# Designing a helical minibinder against Spc24

A tryptophan, with its broad aromatic ring, marks one end of the binding site on kinetochore protein Spc24 from the Closterium peracerosum-strigosum-littorale complex. From there, the target's helices present a strip of alanines and larger aliphatic residues, interspersed with polar and charged groups.

Target sequence: MSTSTSAVIAATSDAYEQSVAILTRLTGKWGRMEEEEANVRRAAEASKRLVDILAEREQAMASLIDRSQQVVSDMRERVGELQRDLQEDAERLEEVNEQKREEQVEIDALLEKVKAYQARIDHLVRKQGELQVKRGKLEADADFRTTKIRKELILFSGFTSIRLDLDVQDRFVGTMAHPSGSPELARPLDFDVADASTTTATAYQLWDML

Starting binder, 74 residues in length: DDDEKKEKLKKKLKNYLKIYRREADILVDQVDEVEESDDDDEEDKDKKLEHLAELNVVLVNRFLNNLKQIEEKA

The predicted pose of the binder on its target:
């Protein structure tokens, strides 16, 4: 555009200057030609107007190009800034994701420990239940044996009229009630029964008292 | 004889200038029409103005050549 415009301007100006020079020489030979001079002036004005319009449009185009280049430059700078910010955010996001992964591993490990503790508690509860049943059976056996011994003593006391002092160890100690039922006639009993060699004699003594 | 040739050349020159003036006026009218057009975008206007500028160069050179011929005969 601008190169073509400059060439047109130069060619038009050169031809006009030559035309004016010829006309000037002719007016020197033939006298002044006012109508012809006015016609040349009018045509020159038309040519000048066209040149001026082209120059104005060239300048406007150059200004538009400069403004457009500045806008593109500003946009490129902004894109560069946004690309850097995006990269920084991507790096921060990766860091956060790695922290989340590490925390999830820790949470999973703690959950496994909780499961293990629950299994151990369940085991201990079952074992406690088993021991409580065993204790109950032992207590029931002890109660049965005690009741059996007590009944045997009641029958013995009733049959023989003998009341034993069970707090005395290694001795057969008590009282034998008189057939009359009088407490004053109850006879004391005190035999040593720890020695098995005297058992037969002790049995005969008890028999004679009856 | 010589005077008759001179007057014929002057009349010829007057005719060339009338033609040149008329063609220049037509060119101005065409330039005004291009500038005032609402239908064309700026690229189309630039093409038309460039074409008119090329026509102006042709017009001026034709007139110059006619003037040279008159001066040679004078």

The binder lays two helices along this site, and both touch target Trp30. Every structure and every effect on binding described here comes from calculation, not experiment. Each design mutates the best binder so far, called the reference.

## Around Trp30 and Asn39

The first design puts histidine in place of Leu13 on helix 1, and predicted affinity rises. Leucine lies against target Leu23 and Met33; histidine keeps Met33 and trades Leu23 for Trp30, which binder Lys6 no longer touches. Contact between the rings may account for the gain. This design becomes the reference.

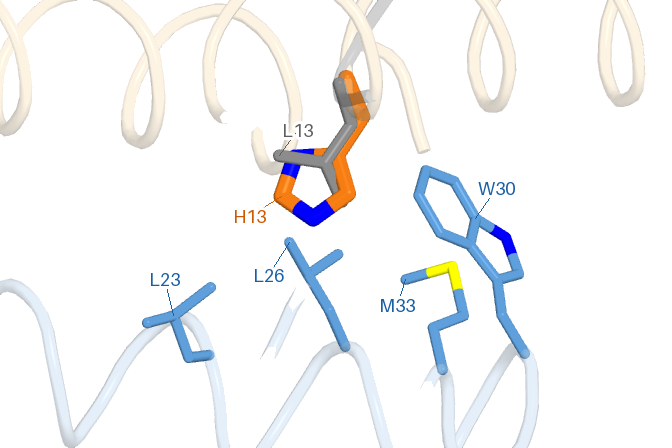
Histidine (new, orange) in place of Leu13 (old, gray), with target Leu23, Trp30 and Met33 in blue. Each close-up shows one of several predicted models, with close polar atoms joined by dashes; a bond that most other predictions lack is treated as absent in the text.

With serine in place of Leu17 and glutamine in place of Asn56, predicted affinity rises again. On helix 1, serine keeps target Glu36, gives up Val40 and hydrogen-bonds to Asn39. On helix 2, the longer amide moves its hydrogen bond from target Ser47 to Thr12. Binder His13, meanwhile, leaves target Trp30. Either mutation could be responsible, and both carry forward.

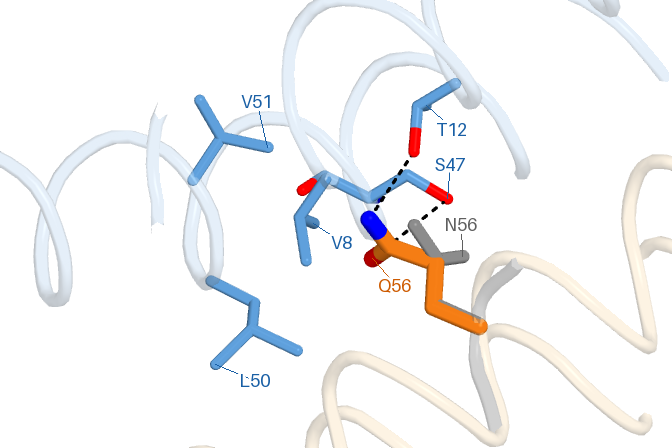
Glutamine in place of Asn56, near target Thr12, Ser47 and Leu50.

## The central strip and its borders

Serine in place of Leu52 on helix 2 makes predicted affinity fall sharply, and no reliable bound arrangement emerges. Leucine only grazes target Leu50, so direct contacts do not explain the loss; perhaps it supports the binder's own fold. The reference stands.

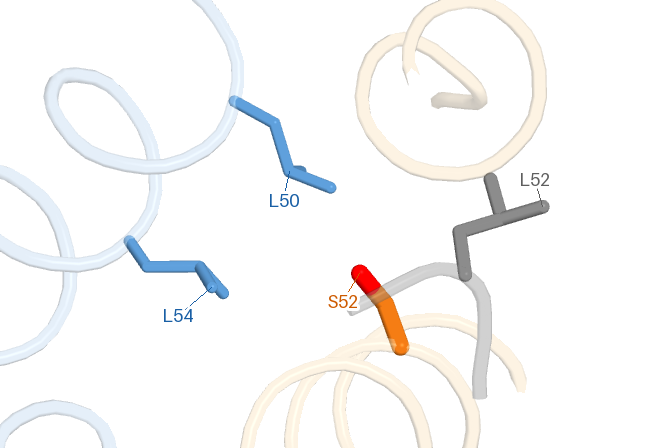
Serine in place of Leu52, overlaid on the reference pose near target Leu50 and Leu54.

The next design has tyrosine in place of Ala24, arginine in place of Leu27, phenylalanine in place of Leu49 and serine in place of Glu50. Predicted affinity falls steeply, leaving the binder's placement uncertain. In the reference, these positions respectively meet target Ala43, brush Leu50, lean on Arg57 and hydrogen-bond to Ser2. The larger side chains may crowd the interface, but none is tested alone. The set is dropped.

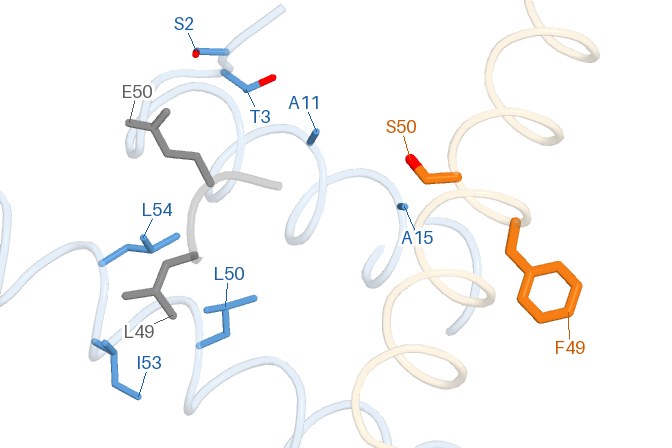
Phenylalanine in place of Leu49 and serine in place of Glu50, overlaid on the reference pose near target Ser2, Ile53 and Leu54.

Histidine in place of Lys18, glutamate in place of Arg21, isoleucine in place of Leu27 and serine in place of Glu50 bring another large fall in predicted affinity. No dependable complex is modelled. The loss may involve the salt bridge from binder Lys18 to target Glu35, or the hydrogen bonds from binder Arg21 and Glu50 to target Asn39 and Ser2. Removing a like charge beside target Arg42 does not rescue the combination, which is discarded.

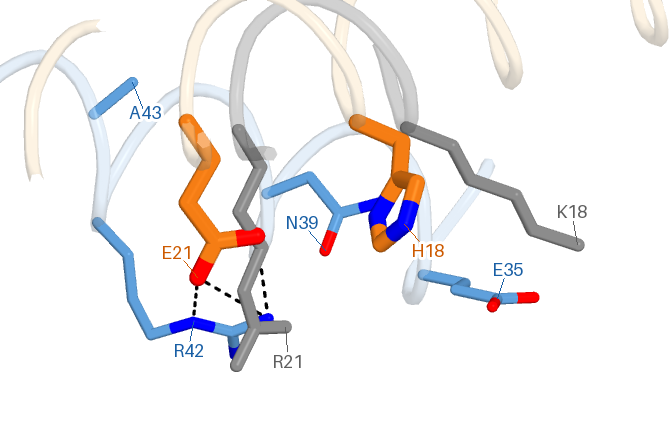
Glutamate in place of Arg21 and histidine in place of Lys18, near target Glu35, Asn39 and Arg42.

With aspartate in place of Tyr20 and isoleucine in place of Leu64, predicted affinity falls far below the reference, and the binding mode is unresolved. Tyrosine covers target Ala43, while leucine fits against target Ala15, Gln18 and Ser19. Burying a charge could be costly, as could a β-branched residue within a helix. Neither is kept.

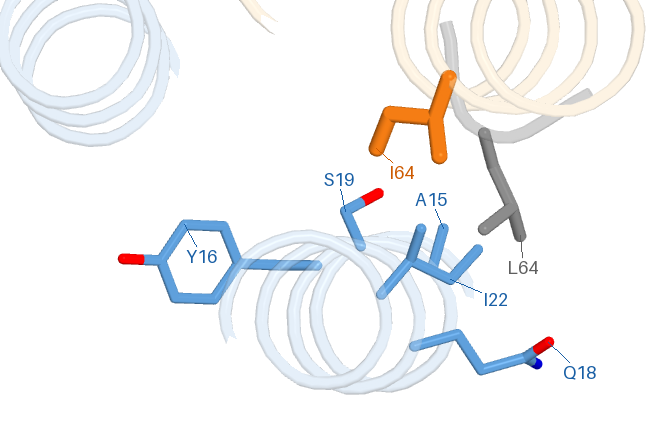
Isoleucine in place of Leu64, overlaid on the reference pose near target Ala15, Gln18 and Ser19.

Glutamine in place of Ala53 and tyrosine in place of Leu64 also send predicted affinity sharply down, with no convincing placement. The original residues face small target side chains, Val8 and Ala15 respectively, where larger, partly polar groups may fit poorly. The reference is unchanged.

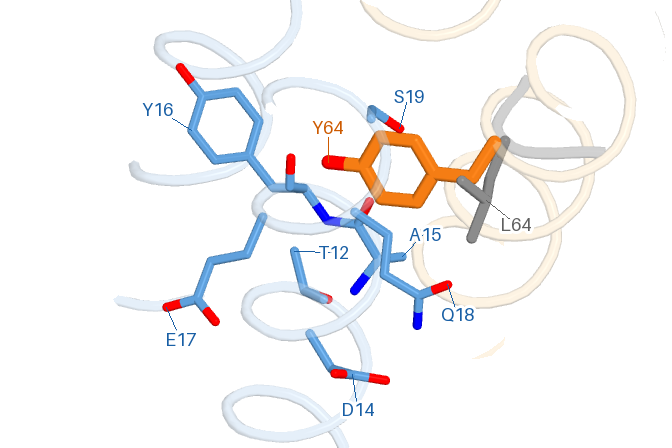
Tyrosine in place of Leu64, overlaid on the reference pose near target Ala15, Gln18 and Ser19.

Another design combines alanine in place of Leu9, glutamine in place of Arg21, phenylalanine in place of Val28 and alanine in place of Glu71. Predicted affinity falls heavily, and the complex cannot be modelled with confidence. The alanines remove side chains that touch target Trp30 and Ile22 and pair with Arg25, while phenylalanine may crowd target Ala46. These effects cannot be separated from the change beside target Asn39, and all are left behind.

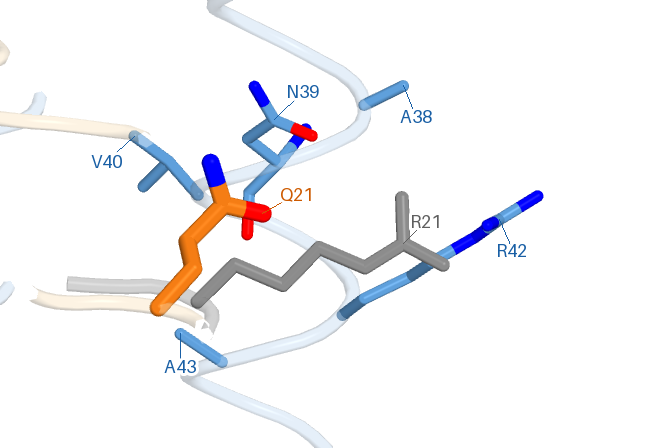
Glutamine in place of Arg21, overlaid on the reference pose near target Asn39 and Arg42.

## The two ends of the site

Asparagine in place of Glu54 on helix 2 leaves predicted affinity about level. Both side chains hydrogen-bond to target Thr3, suggesting that the charge is dispensable. The reference stays.

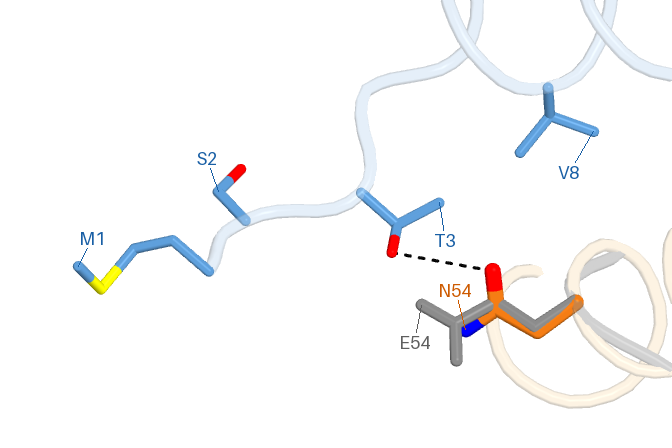
Asparagine in place of Glu54, near target Thr3 and Val8.

With phenylalanine in place of Lys10 on helix 1, predicted affinity falls sharply. The ring keeps target Trp30 and adds Arg32 and Met33, but binder Lys14 and Lys18 lose target Glu35, and binder Ser17 packs less against target Asn39. The extra packing apparently fails to repay this disturbance, so lysine remains.

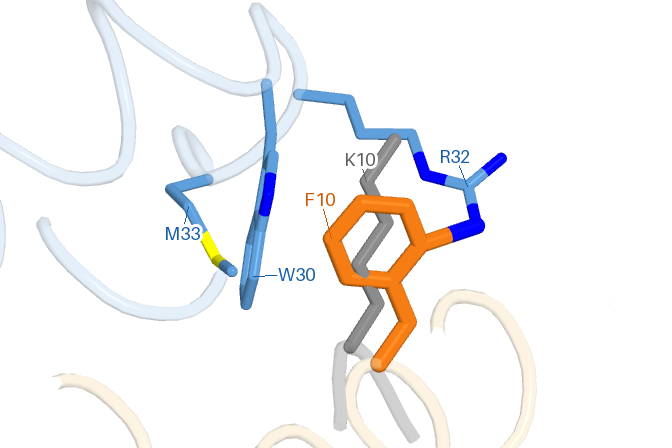
Phenylalanine in place of Lys10, near target Trp30, Arg32 and Met33.

Next come leucine in place of His13, isoleucine in place of Asp46, asparagine in place of Glu54 and asparagine in place of Gln56. Predicted affinity rises. Early in helix 2, isoleucine exchanges a salt bridge with target Arg57 for packing against Arg57, Glu58 and Met61. Binder positions 13 and 56 revert, recovering contact with target Leu23 and the hydrogen bond to Ser47, while binder Asn54 loses target Thr3. The new hydrophobic patch is a plausible contributor, though it is not isolated. This design becomes the reference.

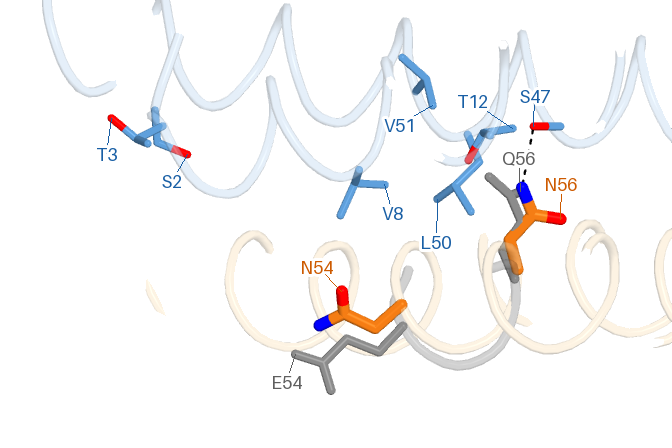
Asparagines in place of Gln56 and Glu54, near target Thr3, Thr12 and Ser47.

## Around Tyr16 and Glu35

Phenylalanine in place of Tyr20 and leucine in place of Ala53 make little difference to predicted affinity. Phenylalanine keeps target Ala43 and adds Tyr16; leucine keeps target Leu50 and adds Val8 and Ile9. More contact need not mean a better design, and neither mutation is adopted.

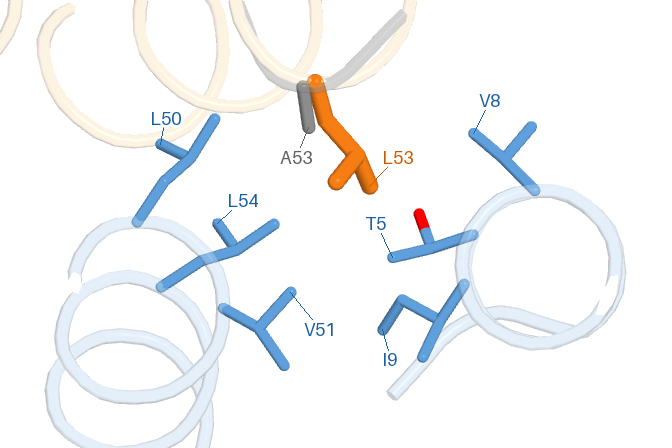
Leucine in place of Ala53, near target Val8, Ile9 and Leu50.

With arginine in place of Lys18 and phenylalanine in place of Tyr20, predicted affinity holds steady. Arginine preserves the salt bridge to target Glu35, and phenylalanine again reaches target Tyr16. These conservative mutations seem to do the same jobs as the originals, which are retained.

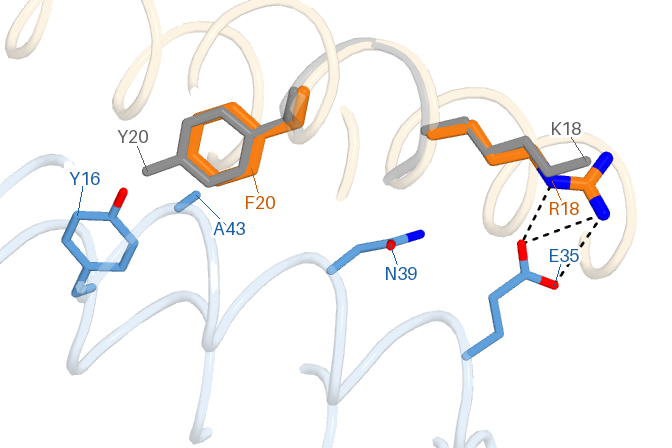
Arginine in place of Lys18 and phenylalanine in place of Tyr20, near target Tyr16, Glu35 and Ala43.

Leucine in place of Lys10, tyrosine in place of Lys14, phenylalanine in place of Tyr20 and tryptophan in place of the terminal Ala74 produce a steep fall in predicted affinity. Positions 10 and 74 still touch target Trp30, but positions 14 and 18 lose their salt bridges to target Glu35, and helix 2 loses packing at target Ser47 and Val8. Weaker charge pairing is one likely cause. The design is set aside.

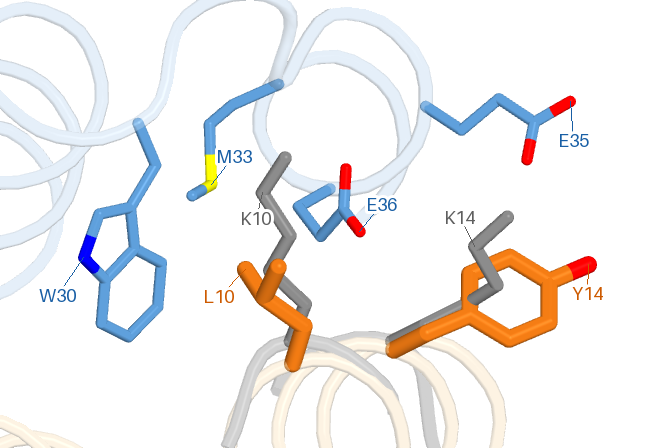
Tyrosine in place of Lys14 and leucine in place of Lys10, near target Trp30, Glu35 and Glu36.

Histidine in place of the binder's Tyr16, with arginine in place of Lys18, leaves predicted affinity essentially unchanged. Neither residue at position 16 consistently touches the target, and arginine maintains the pairing with target Glu35. The reference stands.

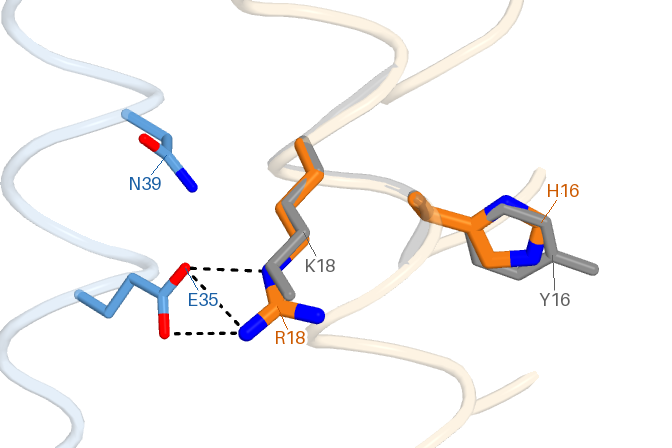
Arginine in place of Lys18 and histidine in place of Tyr16, with target Glu35 and Asn39.

## The whole interface

The best design overall is: DDDEKKEKLKKKLKNYSKIYRREADILVDQVDEVEESDDDDEEDKIKKLEHLANLNVVLVNRFLNNLKQIEEKA

It carries serine in place of Leu17, isoleucine in place of Asp46 and asparagine in place of Glu54, and its predicted affinity is far above that of the starting binder.

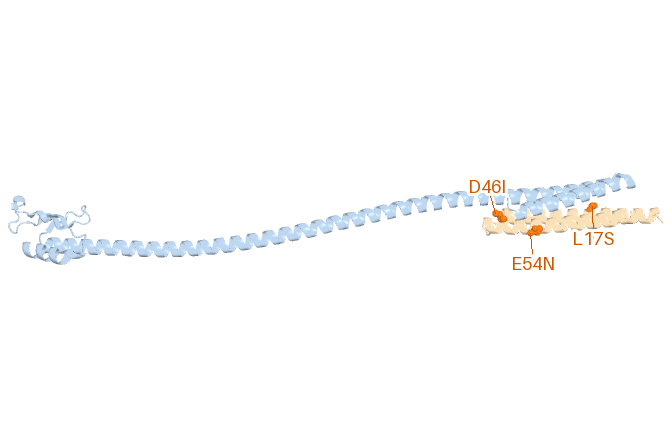
The final complex, with the target pale blue, the binder pale orange and side chains that differ from the start as orange spheres.

The predictions favor a binder with a continuous nonpolar face: Leu9, Leu13 and Ile70 around target Trp30 and Met33, an aromatic residue at position 20, compact Ala24 and Val28 opposite target alanines, and Leu52 and Leu64 along helix 2. Binder Ile46 beside target Met61 and binder Ser17 beside target Asn39 are also favored, although, as at most positions, the evidence comes from combined mutations.

Along the border, the models favor positive residues at binder positions 14 and 18 to meet target Glu35. They disfavor serine at position 52, phenylalanine at position 10, and combinations that add bulk opposite the target's alanines or give up that charge pairing.